# Mutating a minibinder against HI0074

The target was the nucleotidyltransferase substrate binding protein HI0074 from Cellulosilyticum.

Target sequence: METTFCREGKSLSYAELTQMLGNMIEKNILGELDQEALEKFYLRLFETTYAKIRDYLELKNYKVVNYRQGLLTASQVKLITKPEVWYEALERKNLIDQGKTTDHLRRFIIDTYYEEMRVLLSVLGEK

Starting binder sequence: MSKEEKIKNLEGQKKLFELFKEIVIKEGDETAAAGSSAKAKRKKSELDKMEEKVKDDIKLVESKIKKLKQ

In silico complex, binder last:
Amino acid sequence: METTFCREGKSLSYAELTQMLGNMIEKNILGELDQEALEKFYLRLFETTYAKIRDYLELKNYKVVNYRQGLLTASQVKLITKPEVWYEALERKNLIDQGKTTDHLRRFIIDTYYEEMRVLLSVLGEK
Amino acid sequence: MSKEEKIKNLEGQKKLFELFKEIVIKEGDETAAAGSSAKAKRKKSELDKMEEKVKDDIKLVESKIKKLKQ
């Protein structure tokens, strides 16, 4: 049971972020980013999105001690439905943080990660 | 890609990061308005750090534009 204020307040900024990414995909703006800009944008996107997951879990009195444990818990409580996508997203973030390459990042964002963001938005907006 | 096309693409990138920054600032303001609990303070601090990261992203793009216009 969530309060409408908590859901709507946090969902409004997340909804705007999801809409921004959707617009970038539709208008092929994501394709115009060079690799460095794409990686920076992805890091910001992942960190912001994960914070929404952690905030929800903590609101529900679950402890979150690291990224991987947070995603596992999120899957167990059905906040996310495809945990393998989020584990891949985390791995890609970690590679970028380490200065390593991650292949096909643009395609991953467009074909896979955006859909999971939309699913998360829908779940956060339920009830 | 021509110099002019590169600058146009970089200006689009800058606009994108500026929009992202506006979303982060908005959430930060909403978090501060919601209260001063320990969780709210942590979230505000995280959003402030994210805002600074996005500002650095924008500065990098601006530097690339300036370099091309020299």

All structures and changes in binding were computational predictions, and none was checked by experiment.

## Design 1: positions 17 and 64

The starting binder, the first reference, was mutated from F to Y at position 17 and K to Q at position 64. Its F17 had packed against target A37 and F41, and its K64 had formed salt bridges with target D34 and E36.

The design ranked far lower and was discarded. It had no reliable binding pose, so the contacts could not explain the drop.

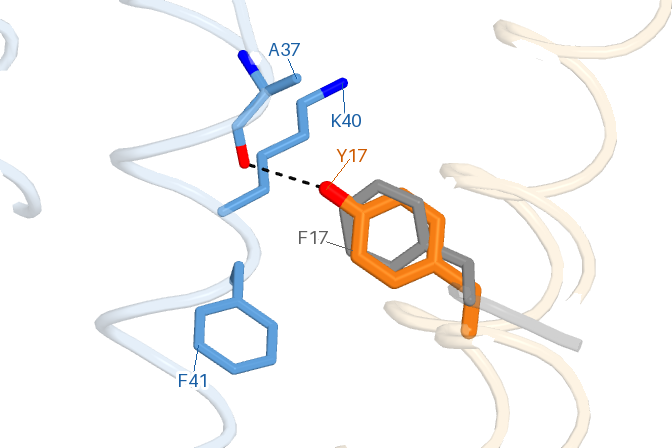
F to Y at position 17, with the old side chain gray, the new one orange, and target A37, K40 and F41 blue. These views use one predicted model apiece and draw its polar contacts as dashes; some don't hold up in repeat predictions, and the text doesn't count them.

## Design 2: positions 23 and 46

The mutations were I to T at position 23 and E to M at position 46. I23 had rested on target S13, E16 and M20, while E46 had paired with target R54.

The combination was predicted to be strongly deleterious, and the binder could not be placed with confidence. Reduced hydrophobic surface, the lost charge or both may have been responsible.

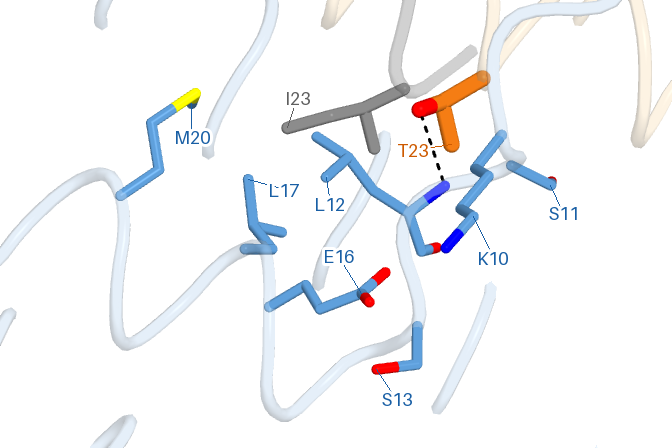
I to T at position 23, near target S13, E16, L17 and M20.

## Design 3: positions 17 and 46

F to V at position 17 was combined with E to Y at position 46, replacing the ring against target A37 and F41 and the acidic partner of target R54.

This design was far inferior by the score, and its pose was uncertain. Valine covers less surface than phenylalanine and tyrosine lacks glutamate's charge, so either mutation could have contributed.

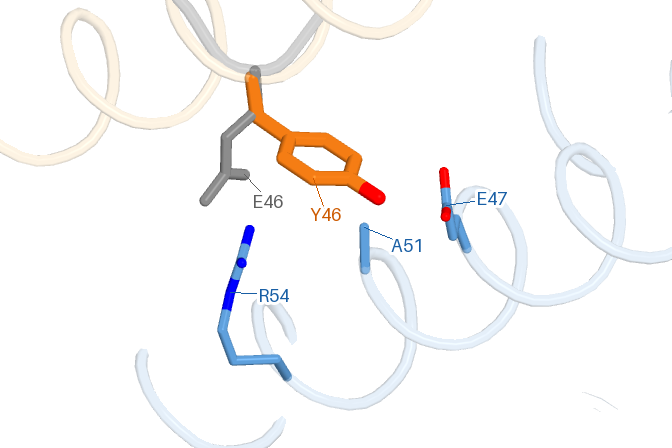
E to Y at position 46, overlaid on the reference pose near target E47, A51 and R54.

## Design 4: position 39

K to E at position 39 reversed the charge of a second-helix residue that had only grazed target E58.

The design ranked far lower. E39 lay near the like charge of target E58, suggesting repulsion. Farther along the helix, binder M50, L60 and K64 lost contacts with target R44, E36 and D34, respectively.

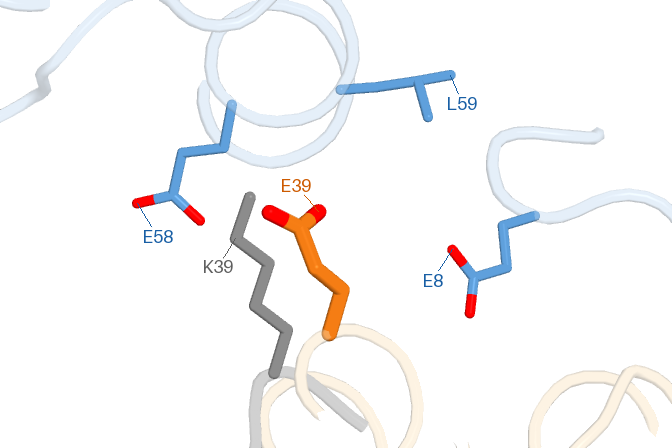
K to E at position 39, with target E8, E58 and L59.

## Design 5: positions 39 and 42

K to Y at position 39 accompanied R to I at position 42. K39 had brushed target E58, while R42 had formed salt bridges with target D55 and E58 and lain against the positive target R54.

The pair was predicted to be strongly deleterious, with no dependable pose. Removing positive charge opposite an acidic patch was a plausible cause.

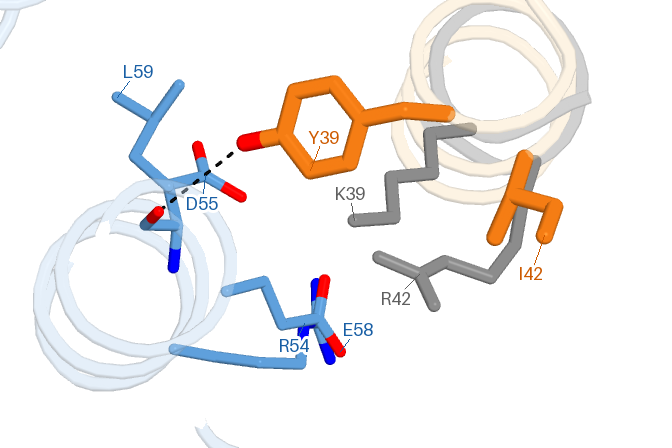
K to Y at position 39 and R to I at position 42, with target R54, D55, E58 and L59.

## Design 6: positions 19 and 57

Next came L to Y at position 19 and D to S at position 57. L19 had touched target M20, and D57 had packed against target K40 and paired with target R44.

The design ranked far lower, leaving the starting binder as the reference. No trustworthy pose emerged, though tyrosine's bulk or serine's inability to form a salt bridge might have mattered.

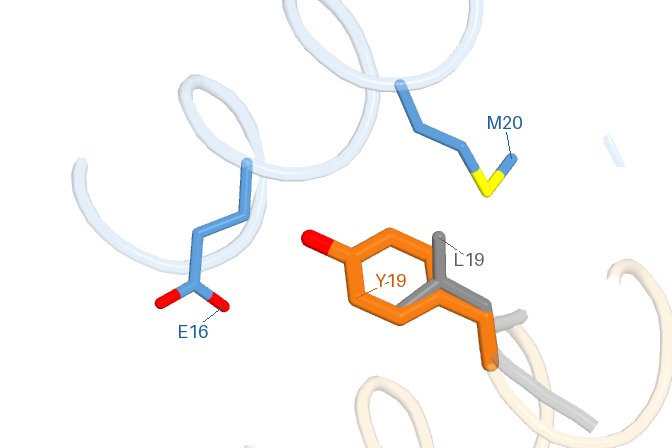
L to Y at position 19, overlaid on the reference pose near target E16 and M20.

## Design 7: positions 16 and 19

The first helix received L to A at position 16 and L to K at position 19. L16 had contacted target M20, M24, L33 and F41, and L19 had rested on target M20.

The pair was predicted to be beneficial, and both mutations entered the new reference. A16 only skimmed target M20 and M24, K19 still packed against target M20, and binder L60 lost contact with target E36. Lysine's hydrocarbon stem apparently stood in for leucine, but the contacts did not explain the gain or reveal which mutation produced it.

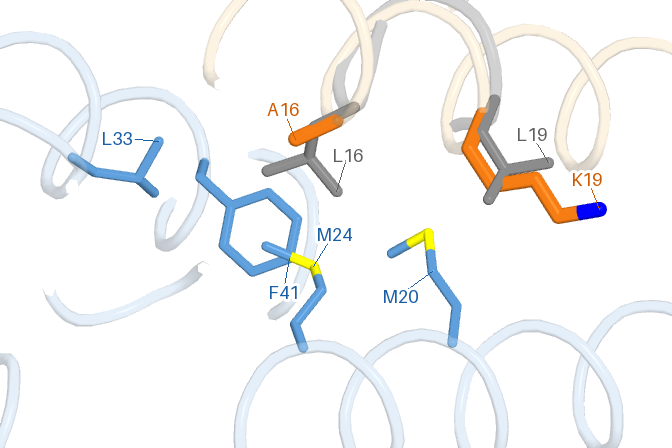
L to A at position 16 and L to K at position 19, with target M20, M24, L33 and F41.

## Design 8: position 17

F to Y at position 17 was now tested alone. In the reference, F17 lay against target A37, K40 and F41.

The result was far inferior by the score. Y17 kept touching target F41 and hydrogen-bonded to the backbone of target A37, but no longer packed against target A37 or K40. Accommodating the hydroxyl probably cost more than its hydrogen bond repaid.

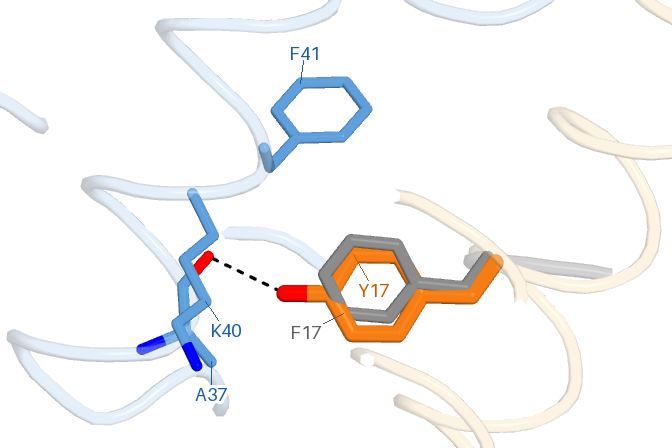
F to Y at position 17, beside target A37, K40 and F41.

## Design 9: position 13

Q to Y at position 13 replaced a first-helix residue that had touched target L33 and A37.

The design ranked far higher and became the reference. Y13 nestled among target M24, L30, G31, A37, L38 and F41 and hydrogen-bonded to the backbone of target G31. Binder M1 and N9 gained contact with target L33, and N9 also with target G31, while binder R42 stopped packing against target R54. The ring probably filled a hydrophobic pocket between the target's helices and loop that glutamine had left largely unused.

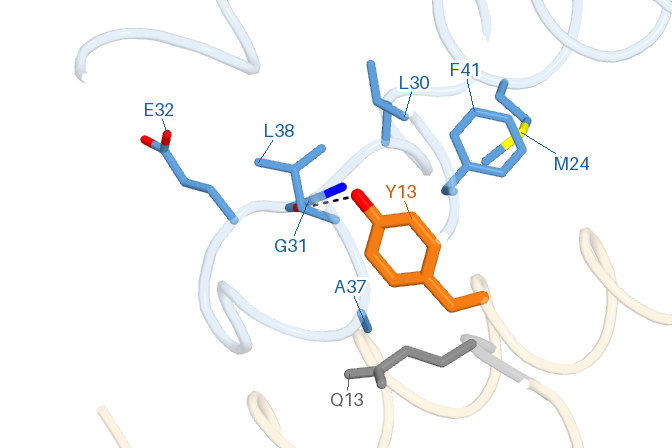
Q to Y at position 13, among target M24, L30, G31, A37, L38 and F41.

## Design 10: position 42

R to K at position 42 shortened a side chain that had paired with target D55 and E58 near target R54.

The mutation was predicted to be neutral and was not kept. K42 made no persistent target contact, and binder K43 came near target R54. Arginine's salt bridges may have been offset by repulsion from target R54, making them cheap to lose.

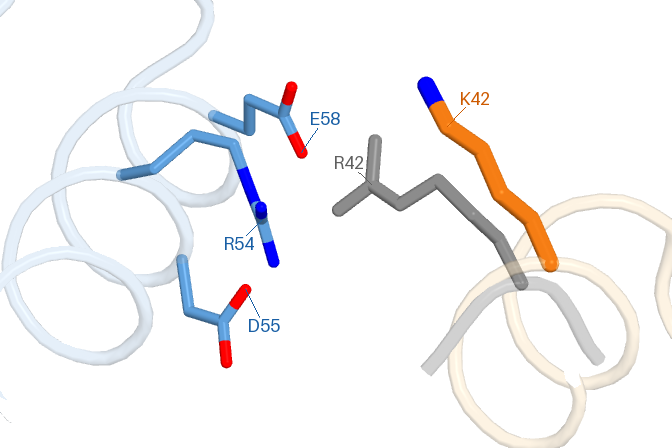
R to K at position 42, with target R54, D55 and E58.

## Design 11: positions 27 and 53

E to K at position 27 was joined by K to F at position 53. E27 had hydrogen-bonded to target S13 and paired with target K52. K53 had lain along target R44 and paired with target E47.

The design ranked far lower. It adopted a different pose, with K27 touching target I29 and pairing with target E32, and F53 contacting target L12, M20 and R44. The original charge pairs may have helped to orient the binder.

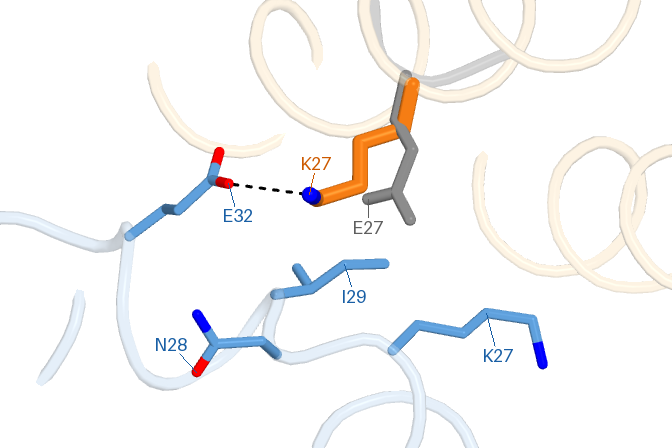
E to K at position 27, with the reference binder overlaid on the new pose near target K27, N28, I29 and E32.

## Design 12: positions 30 and 64

This design carried E to S at position 30 and K to Y at position 64. E30 had grazed target G9, while K64 had both packed and formed salt bridges with target D34 and E36.

It was inferior by the score. In a shifted pose, S30 had no lasting contact, and Y64 touched target L33 and E36, hydrogen-bonding to the latter. Binder K39 and R42 gained packing, but binder M1, N9 and Y13 lost contacts with the target's loop. A neutral ring probably suited the acidic site less well than lysine, although that mutation was not tested alone.

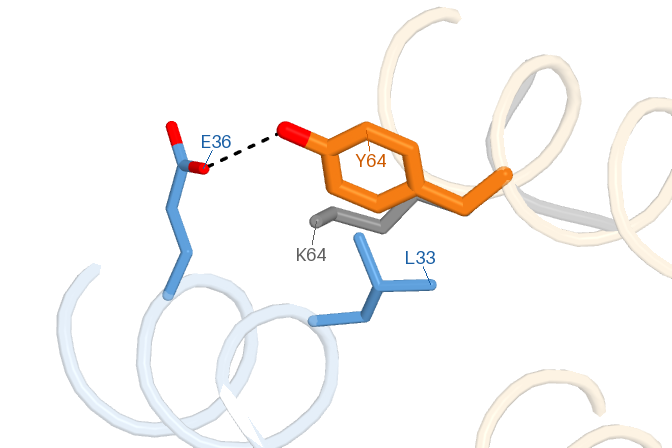
K to Y at position 64, with the reference binder overlaid on the new pose near target L33 and E36.

## Design 13: position 60

L to F at position 60 enlarged a residue resting on target E36 and K40.

The mutation was predicted to be neutral, so leucine stayed. F60 touched the same residues, while binder K64 stopped packing against target E36. The larger ring apparently found little extra hydrophobic surface among these charged neighbors.

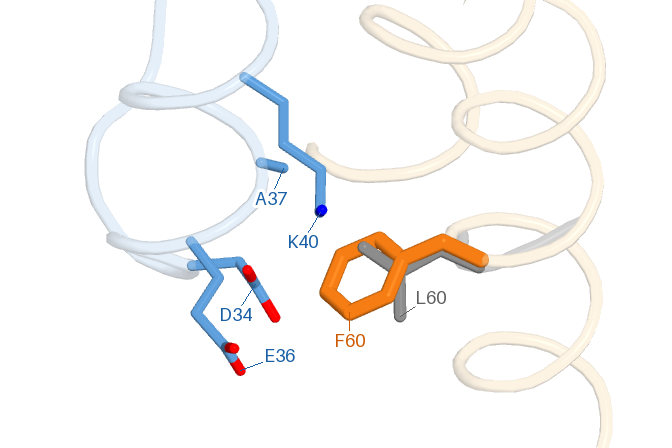
L to F at position 60, with target D34, E36, A37 and K40.

## Design 14: position 10

L to S at position 10 replaced a first-helix residue that had packed against target D34.

The design was far inferior by the score and gave no reliable pose. That modest contact hardly explained so large a drop. Leucine may also have supported the binder's own fold, since serine is less hydrophobic and less favorable in helices.

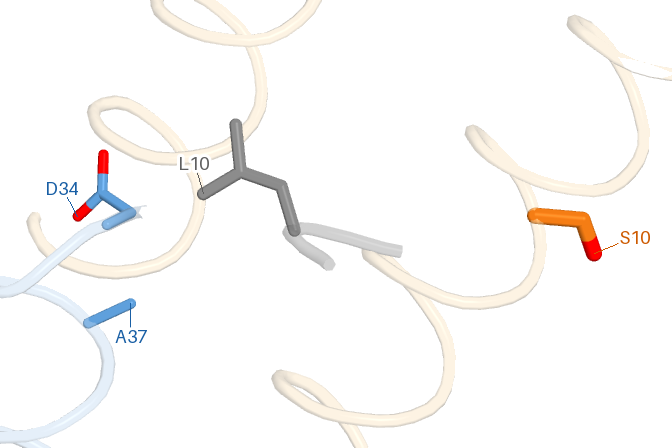
L to S at position 10, overlaid on the reference pose near target D34 and A37.

## Design 15: positions 13 and 39

Y to F at position 13 came with K to G at position 39. Y13 had occupied the hydrophobic pocket and bonded to the backbone of target G31, while K39 had lightly touched target E58 and L59.

The pair was predicted to be deleterious. F13 kept the hydrophobic contacts but lost those with target G31, and G39 made no stable contact. Binder N9 lost contact with target G31 and L33, and binder F20 with target T48. The missing hydroxyl, a helix loosened by glycine or the lost charge could each have contributed.

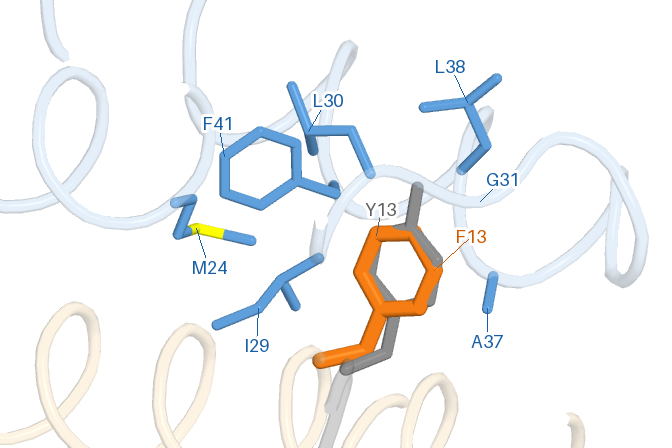
Y to F at position 13, among target M24, L30, G31, A37, L38 and F41.

## Design 16: positions 46 and 53

The mutations were E to D at position 46 and K to Q at position 53. E46 had paired with target R54, and K53 had touched target R44 and paired with target E47.

The design ranked about level with the reference and was not kept. D46 scarcely reached target R54, and Q53 retained only the packing against target R44. Binder F17 gained contact with target R44 as binder M50 lost it, and binder K43 packed against target D55. The lost salt bridges may have contributed little, or the new packing may have compensated.

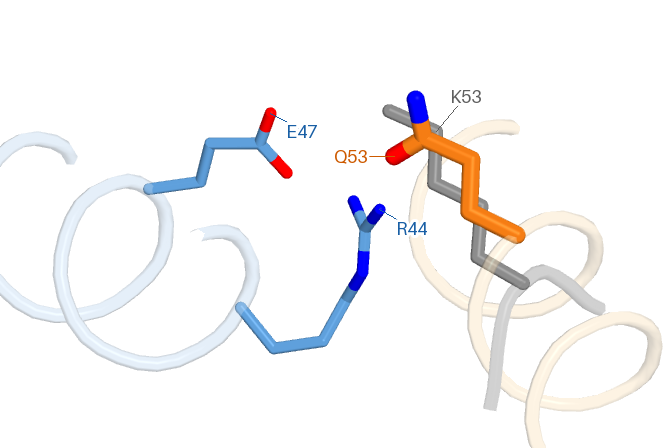
K to Q at position 53, with target R44 and E47.

## What the predictions favored

Design 9 was the best overall and ranked far higher than the start. It carried Q to Y at position 13, L to A at position 16 and L to K at position 19.

Final binder sequence: MSKEEKIKNLEGYKKAFEKFKEIVIKEGDETAAAGSSAKAKRKKSELDKMEEKVKDDIKLVESKIKKLKQ

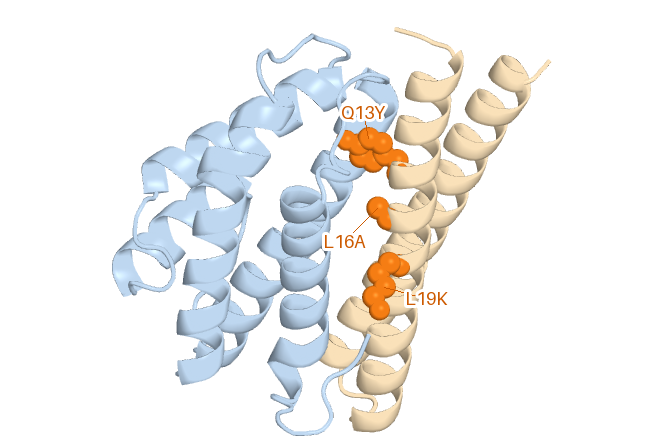
The final complex, with the target pale blue, the binder pale orange and the side chains that differ from the start as orange spheres.

The predictions favored an aromatic core on the binder's first helix. Tyrosine at position 13 combined hydrophobic packing with a hydrogen bond to the target's loop, whereas position 17 preferred phenylalanine to tyrosine. Binder F20, never mutated, covered target L17, M20, F41, R44, L45 and T48. Nearby, leucine was preferred to serine at position 10, and a small A16 with K19 was favored as a pair.

Around this core, the predictions favored complementary charges: binder E27 facing target K52, binder D57 facing target R44, and binder K64 facing target D34 and E36, though each was changed only alongside another residue. Conservative mutations at binder positions 42, 46, 53 and 60 were tolerated without gain. The clearest things to avoid for predicted binding were an added hydroxyl on the ring at position 17, serine at position 10, and a negative charge at position 39 beside target E58.